# Substitutions in a nanobody directed at a DUF6883 protein

A loop phenylalanine is the most distinctive residue of this site on a DUF6883 domain-containing protein from Alphaproteobacteria. Its ring shares the surface with hydrophobic strand residues and several lysines and arginines.

Target sequence: MPVLPNIDEAVVETAKISDYLLSESHPQGSTKAQYFMRFGFDASRPEEFQAAIMLHAKHNEVTASERNRFGVKHVIEGPLETPDGRNPVVRSIWFIAENEAAPRLVTVVPIGSGRQ

Starting nanobody (VHH): EVQLVESGGGVVQPGGSLRLSCAASGFTVSSAAMYWYRQAAGIERELIAAILRGGYALYVDSVKGRFTISRDNSENTMYLQMNSLRAEDTGLYYCARYTGEDDVDFSESAVDSWGQGTLVTVSS

Predicted structure:
């Protein structure tokens, strides 16, 4: 199965979670934060969301890759394991900068249903 | 209303340093990916540095090791520290904001706000 290159070195920055993906006050991210919290994630425990995102990347295939002037972008689509077990399908985007090894999380986007 | 105002440009000798500022209003600088572009006379504007949501910085090869992008949330300002300046660094420097989902898109058409530019001249 095609997997995210160097996935064991992957980075999900805590600030990406606390200040964006699970931030109810973020001007572009607050709707996503509300979405993920409805599935049981909690901004006070960002490590649970980090772990779920890492499992999503490990358990699902890369569906697209694109090189740009700074490196390679990889797209992964599949179920996200959530605390409430509903496991919605999400798209995660990862970036490996030129001359770097570790993929870094760019964003996670809901796909299809479950959005309230 | 979103506004970006660059400052800090000027005339400097080769080997010198400048720090450019991009003062932001209408949004918090840490909430968006932000970019520095430059445009030399007669050349298309080029992306030279980016700071992503989460703080990760990226540079084109021609400035890597010499330029440092950063931001200060208390001042709501992004900076470009430019060291070891060369004649080829002469140009108009713009800051830009990107608020889409994909911080690494980097297309100019995805930029939703531009500053006015600040001029940097590197000459002896």
């Amino acid at each position: 199965m095609p997997v995210l290159p160097n996935i064991d070195e992957a980075v999900v920055e805590t600030a990406k979670i606390s200040d964006y993906l699970l931030s109810e006050s973020h001007p572009q991210g607050s709707t996503k934060a509300q979405y993920f919290m409805r599935f049981g994630f909690d901004a006070s425990r960002p490590e649970e969301f980090q772990a779920a995102i890492m499992l999503h990347a490990k358990h699902n295939e890369v569906t697209a890759s694109e090189r740009n002037r700074f490196g390679v972008k990889h797209v992964i689509e599949g179920p996200l394991e959530t605390p409430d077990g509903r496991n919605p399908v999400v798209r995660s985007i990862w970036f490996i900068a030129e001359n770097e090894a570790a993929p870094r999380l760019v964003t996670v986007v809901p796909i299809g249903s479950g959005r309230q | 209303e979103v506004q970006l105002v660059e400052s800090g440009g000027g005339v400097v000798q080769p080997g010198g340093s400048l720090r450019l500022s991009c003062a932001a209003s209408g949004f918090t600088v840490s909430s968006a990916a932000m970019y520095w572009y430059r445009q030399a006379a007669g050349i298309e504007r080029e992306l030279i540095a980016a700071i992503l949501r989460g703080g990760y910085a990226l540079y084109v090869d021609s400035v890597k090791g010499r330029f440092t992008i950063s931001r200060d949330n208390s001042e709501n300002t992004m900076y470009l520290q430019m060291n070891s300046l060369r004649a080829e660094d002469t140009g108009l420097y713009y800051c830009a904001r990107y608020t889409g989902e994909d911080d690494v898109d980097f297309s100019e058409s995805a930029v939703d706000s531009w500053g006015q530019g600040t001029l940097v001249t590197v000459s002896s």

All structures and binding effects described here are computed predictions, and none is an experimental measurement. Residues are numbered sequentially along each chain, without an antibody numbering scheme.

In the starting model, binder L47, L58, V60 and F106 gather around that phenylalanine, target F70. The binder's CDR3 residues E101, D102 and D103 form salt bridges with target K32, K73 and K16, respectively. Each trial makes substitutions in the running best, which at first is the starting nanobody.

Trial 1. Y56->K leaves predicted affinity about the same, and the running best is unchanged. This CDR2 tyrosine lies against target A97 and R104 and hydrogen-bonds to target E100. Lysine makes a salt bridge with E100, but gives up A97 and brings its positive charge close to R104. The gain and the costs plausibly cancel.

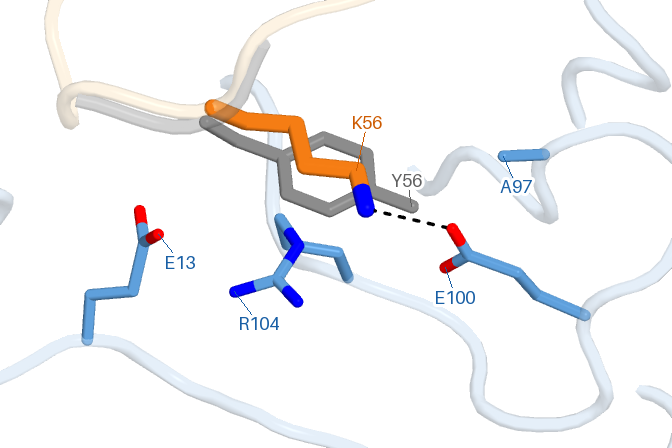
Y56->K near target A97, E100 and R104, with the old side chain in gray, the new one in orange and target residues in blue. Each close-up shows one of several predicted models, with close polar atoms joined by dashes; the text goes by what most predictions agree on, which may be fewer bonds.

Trial 2. Y56->H + L58->D ranks lower. Histidine hydrogen-bonds to target R104 but loses A97 and E100. Aspartate, also in CDR2, pairs with R104 and still meets target F70, but lacks the leucine's contact with F95. The bridge from binder D103 to target K16 also disappears. Placing a charge beside aromatic rings may cost more than the new bonds return.

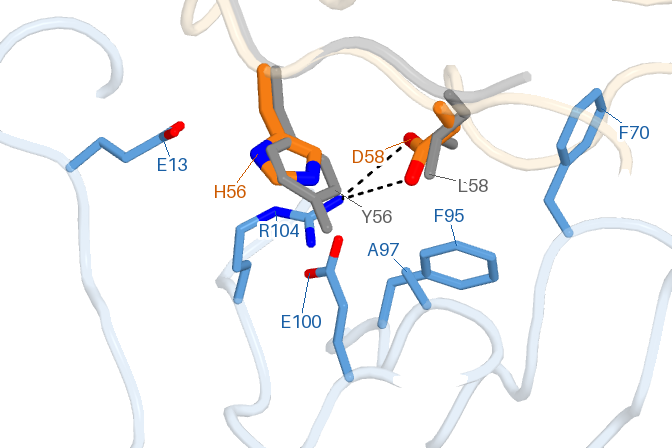
Y56->H + L58->D with target F70, F95, E100 and R104.

Trial 3. With R53->F + F106->W, predicted affinity is lower. In CDR2, phenylalanine keeps the backbone hydrogen bond to target K16 and rests on that lysine instead of target Y20. In CDR3, tryptophan retains target N68 and F70 and reaches F95 as well. Losing Y20 or accommodating the larger ring could be responsible.

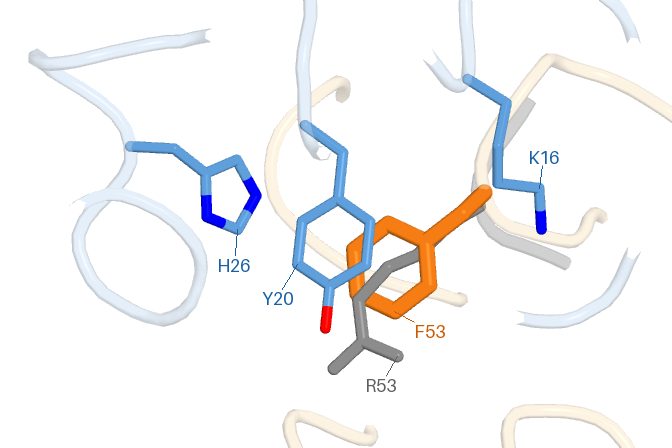
R53->F beside target K16, Y20 and H26.

Trial 4. Y56->E + F106->V ranks below the running best. Glutamate exchanges target A97 and E100 for a salt bridge with K16, while valine still touches target N68 and F70. The nanobody shifts, gaining some packing but losing links from binder S31, T99 and D103 to target H26, Q28 and K16. This rearrangement makes it hard to blame either substitution.

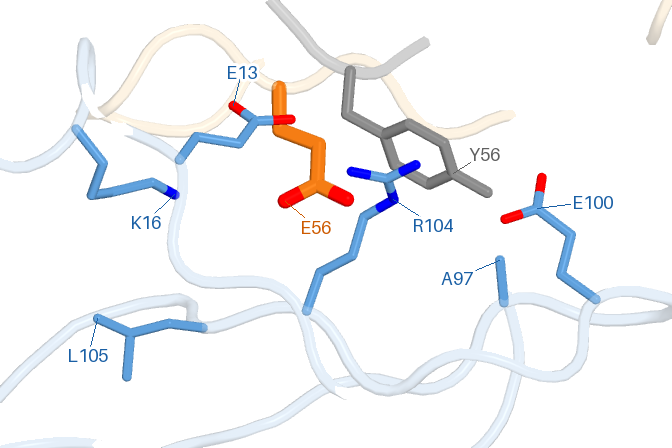
Y56->E among target E13, K16, E100 and R104.

Trial 5. Predicted affinity is lower for S31->D + V104->L. The CDR1 aspartate keeps the serine's contacts with target H26 and P27. The CDR3 leucine, like valine, sits against target K73, F95 and V106, but the backbone hydrogen bond to N68 is gone. The longer side chain may displace the loop, a cost that new framework contacts with target R69 apparently do not offset.

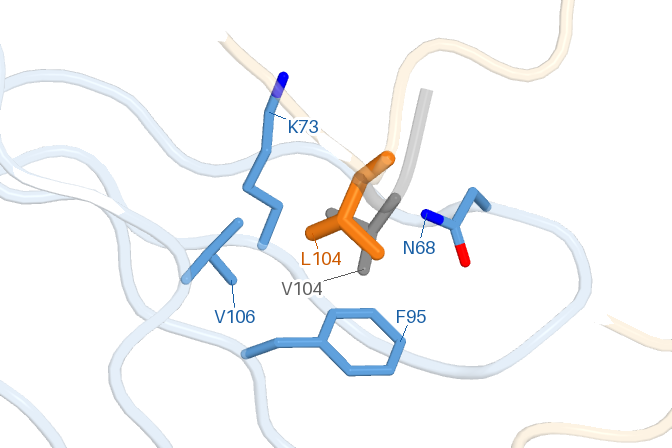
V104->L with target N68, K73, F95 and V106.

Trial 6. S31->T + E101->D ranks higher and becomes the running best. Threonine stays bonded through the backbone to target H26. Aspartate preserves the salt bridge with target K32 and the hydrogen bond to T107, adds a hydrogen bond to Y20, and lies against T107 instead of V109. The shorter acid seems to suit this polar cluster, although its effect is not separated from the threonine's.

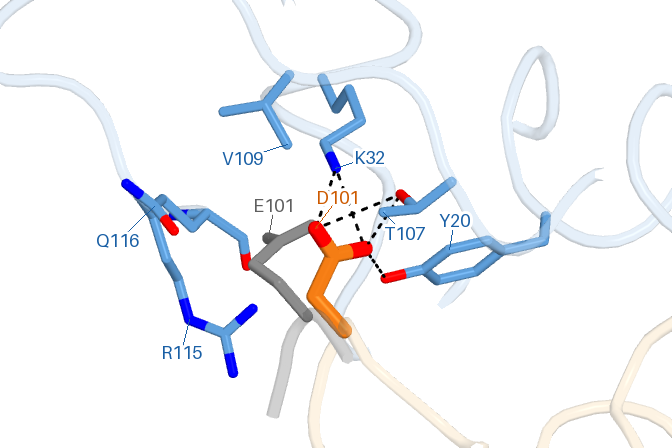
E101->D with target Y20, K32, T107 and V109.

Trial 7. D101->M gives lower predicted affinity than the new running best. Methionine only grazes target Y20, K32 and T107, the aspartate's polar partners. Hydrogen bonds appear elsewhere, from binder R53, Y56 and K64, but they do not seem to make up for the missing carboxylate.

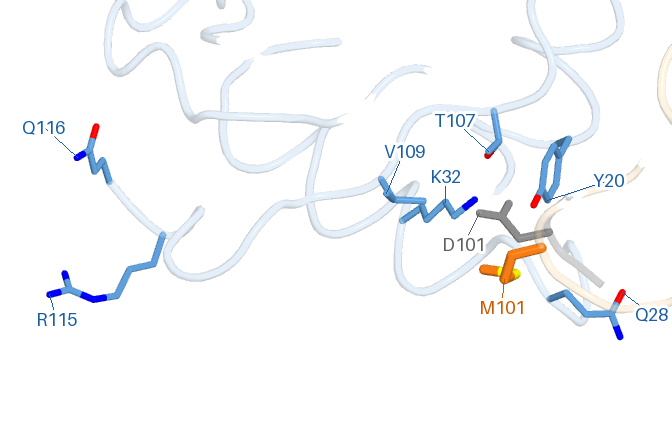
D101->M near target Y20, Q28, K32 and T107.

Trial 8. D101->H ranks lower. Histidine touches target K32 and hydrogen-bonds to it, but the salt bridge and the bonds to target Y20 and T107 are lost. A mostly neutral ring is probably a poor replacement for a compact anion that accepts hydrogen bonds from several directions.

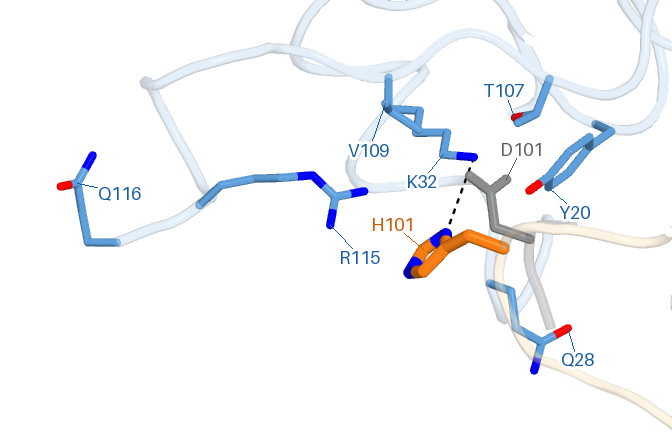
D101->H beside target Y20, K32 and T107.

Trial 9. For T99->Q + D102->W, predicted affinity is far lower. Within CDR3, glutamine largely loses the threonine's contact with target Q28. Tryptophan gives up the salt bridge to target K73 and merely skims I93, V106, T107 and V109. Binder D101 also loses target T107, and binder D103 its bridge to K16, so the large drop may reflect disturbance along the whole acidic stretch.

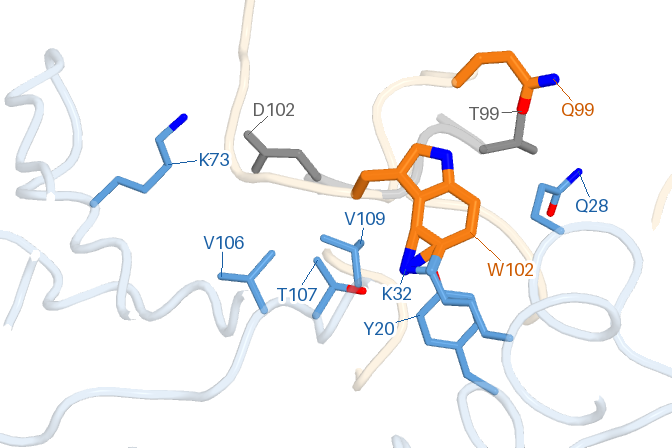
T99->Q + D102->W with target Q28, K73, V106 and T107.

Trial 10. The design carrying D101->L ranks lower. Leucine branches much as aspartate does, yet makes almost no contact with target Y20, K32 or T107. Similar shape appears insufficient without the charge and hydrogen-bonding oxygens, even though binder R53 and Y56 gain hydrogen bonds.

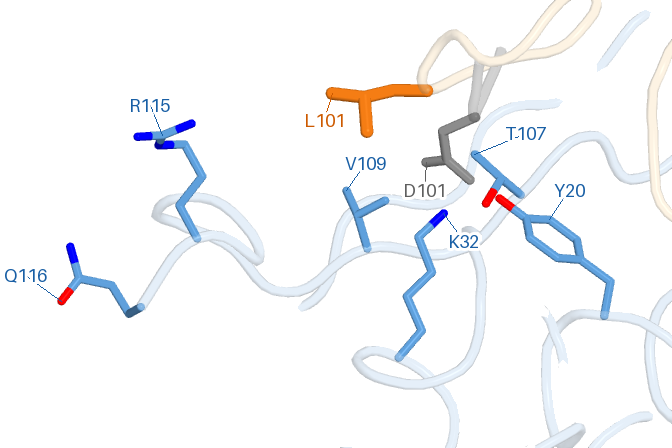
D101->L near target Y20, K32 and T107.

Trial 11. Y56->L + D101->E has lower predicted affinity. Leucine keeps target R104 but not A97. Glutamate returns to its starting arrangement, bonded to target K32 and T107 and touching V109, without the bond to Y20. This fits a preference for the shorter acid, though the leucine may share the cost.

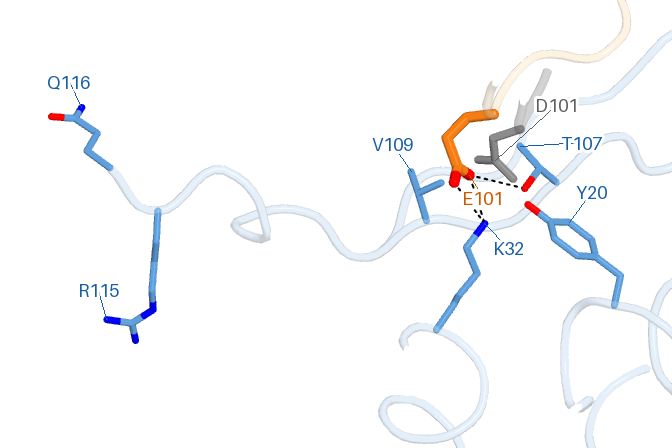
D101->E with target Y20, K32, T107 and V109.

Trial 12. R53->W + T99->S ranks lower. Tryptophan stays on target Y20 and trades K16 for H26. Serine, lacking the threonine's methyl group, scarcely reaches target Q28. Either loss could outweigh the contacts gained from binder L47 to target R69 and from binder Y56 to target E100.

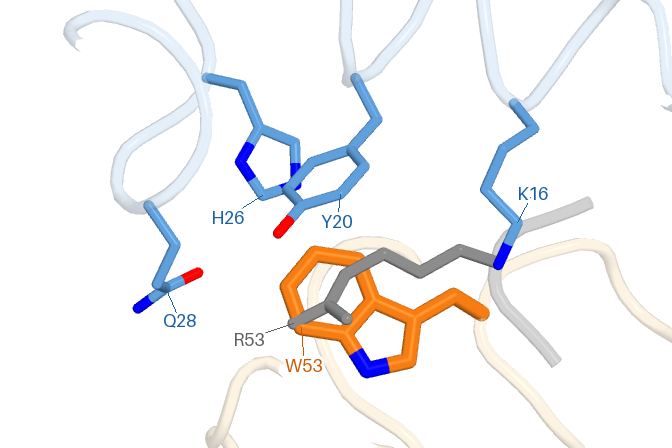
R53->W among target K16, Y20, H26 and Q28.

Trial 13. Predicted affinity is lower with D101->T. Threonine is small and polar, but it hardly engages target Y20, K32 or T107. An uncharged hydroxyl apparently cannot sustain the aspartate's network, and the hydrogen bonds gained by binder R53, Y56 and K64 again fail to compensate.

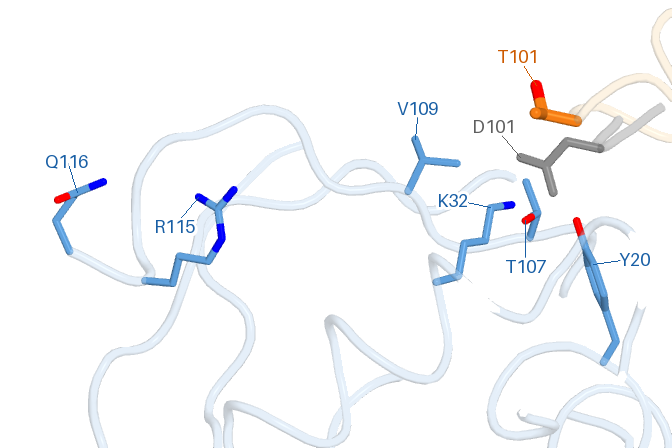
D101->T beside target Y20, K32 and T107.

Trial 14. Y56->I + D101->E ranks far lower. Isoleucine meets target E13 and R104 and leaves A97. Glutamate holds only the salt bridge to target K32, with no bond to Y20 or T107. This design differs from that of trial 11 only at position 56, so isoleucine appears less suitable than leucine in this background, perhaps because it branches next to the backbone.

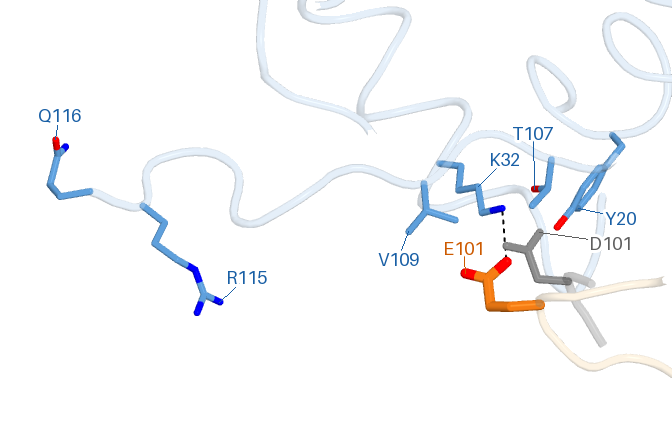
D101->E near target Y20, K32, T107 and V109.

Trial 15. With A33->S + Y56->K, predicted affinity is higher, and both substitutions enter the running best. Neither residue at CDR1 position 33 has a persistent target contact. Lysine again pairs with target E100 while lying against the like-charged R104, and binder D103 loses its bridge to target K16. Since lysine alone made little difference in trial 1, the gain may come from the serine, the changed background or the combination. The contacts do not settle this.

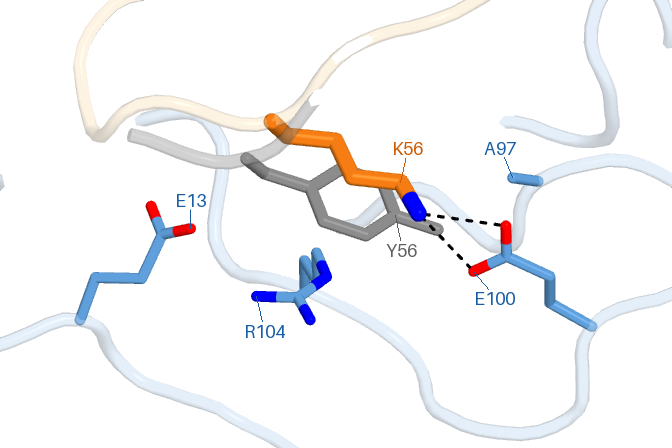
Y56->K with target E13, A97, E100 and R104.

Trial 16. T99->P + D105->S ranks lower than the new running best. Proline keeps the contact with target Q28, and serine just brushes target K73 from a CDR3 position that had no lasting partner. The contacts offer no clear explanation, though a restricted backbone or the loss of negative charge could matter.

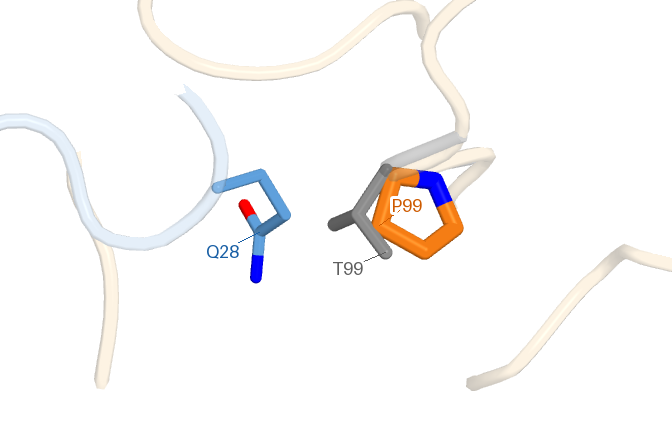
T99->P beside target Q28.

Trial 17. Y59->V + D101->S yields lower predicted affinity. CDR2 position 59 remains at the fringe of target F70. Serine hydrogen-bonds to target K32 and touches T107, but lacks the salt bridge and the bonds to Y20 and T107. That loss is a likely contributor, although binder L58 also parts from target F95.

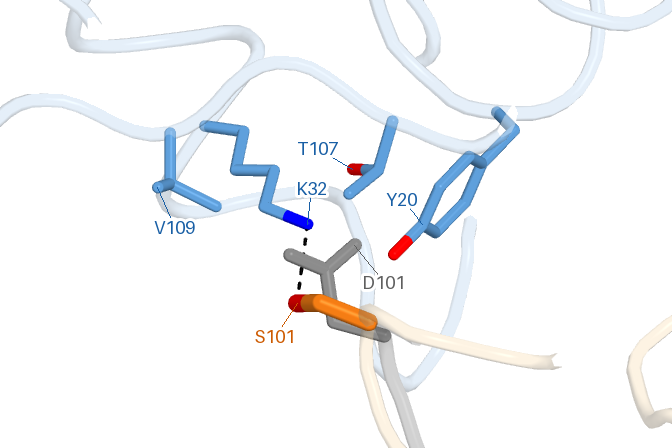
D101->S with target Y20, K32, T107 and V109.

Trial 18. The pair L58->Q + Y59->F ranks lower. Phenylalanine, like the tyrosine before it, has only a glancing contact with target F70. Glutamine keeps F70 but loses target F95, as aspartate did in trial 2. Both results suggest that this aromatic patch prefers a hydrophobic partner, though neither tests position 58 alone.

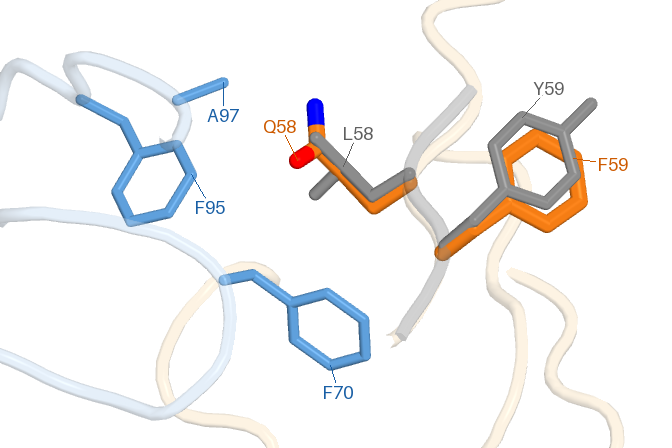
L58->Q + Y59->F near target F70, F95 and A97.

Trial 19. S107->D has higher predicted affinity and is kept. Neither side chain at this CDR3 position stays in contact with the target. Elsewhere, binder R53 gains packing and a backbone hydrogen bond with target K16, and binder T31 moves its packing from target H26 and P27 to D19. The effect is presumably indirect, through loop conformation or longer-range attraction to the site's basic residues.

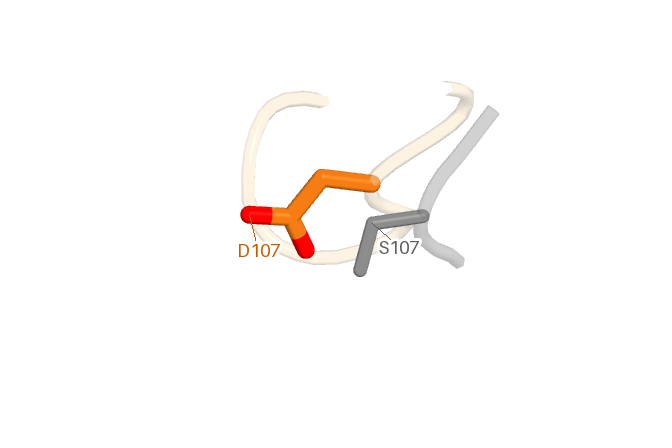
S107->D, with no target residue near enough to be drawn.

The best design overall carries S31->T + A33->S + Y56->K + E101->D + S107->D. It ranks far higher than the starting nanobody, and its interface is predicted with confidence.

Final sequence: EVQLVESGGGVVQPGGSLRLSCAASGFTVSTASMYWYRQAAGIERELIAAILRGGKALYVDSVKGRFTISRDNSENTMYLQMNSLRAEDTGLYYCARYTGDDDVDFDESAVDSWGQGTLVTVSS

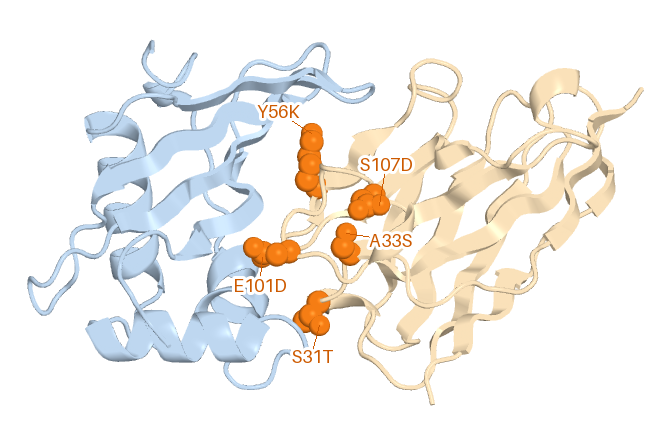
The final complex, with the target in pale blue, the binder in pale orange and side chains that differ from the start as orange spheres.

The predictions most clearly favor a short acid at binder position 101, where aspartate engages target Y20, K32 and T107. Methionine, histidine, leucine and threonine each rank lower there as single substitutions. Nearby, the favored design keeps D102 paired with target K73 and T99 against target Q28.

Around target F70, F95 and V106, the predictions favor retaining the binder's hydrophobic L58, V104 and F106, although the evidence comes from paired substitutions. Framework L47 and V60 complete this patch. Binder R53 spans target K16 and Y20, T31 holds a backbone bond to target H26, and position 56 accepts tyrosine or lysine beside target E100. Away from direct contact, aspartate is favored at 107, while serine at 33 is supported only in company with K56.

The changes to avoid, on these predictions, are removal of the acid at 101 and, less certainly, polar residues at 58, aromatic residues at 53, isoleucine at 56 and added bulk at 102 or 104.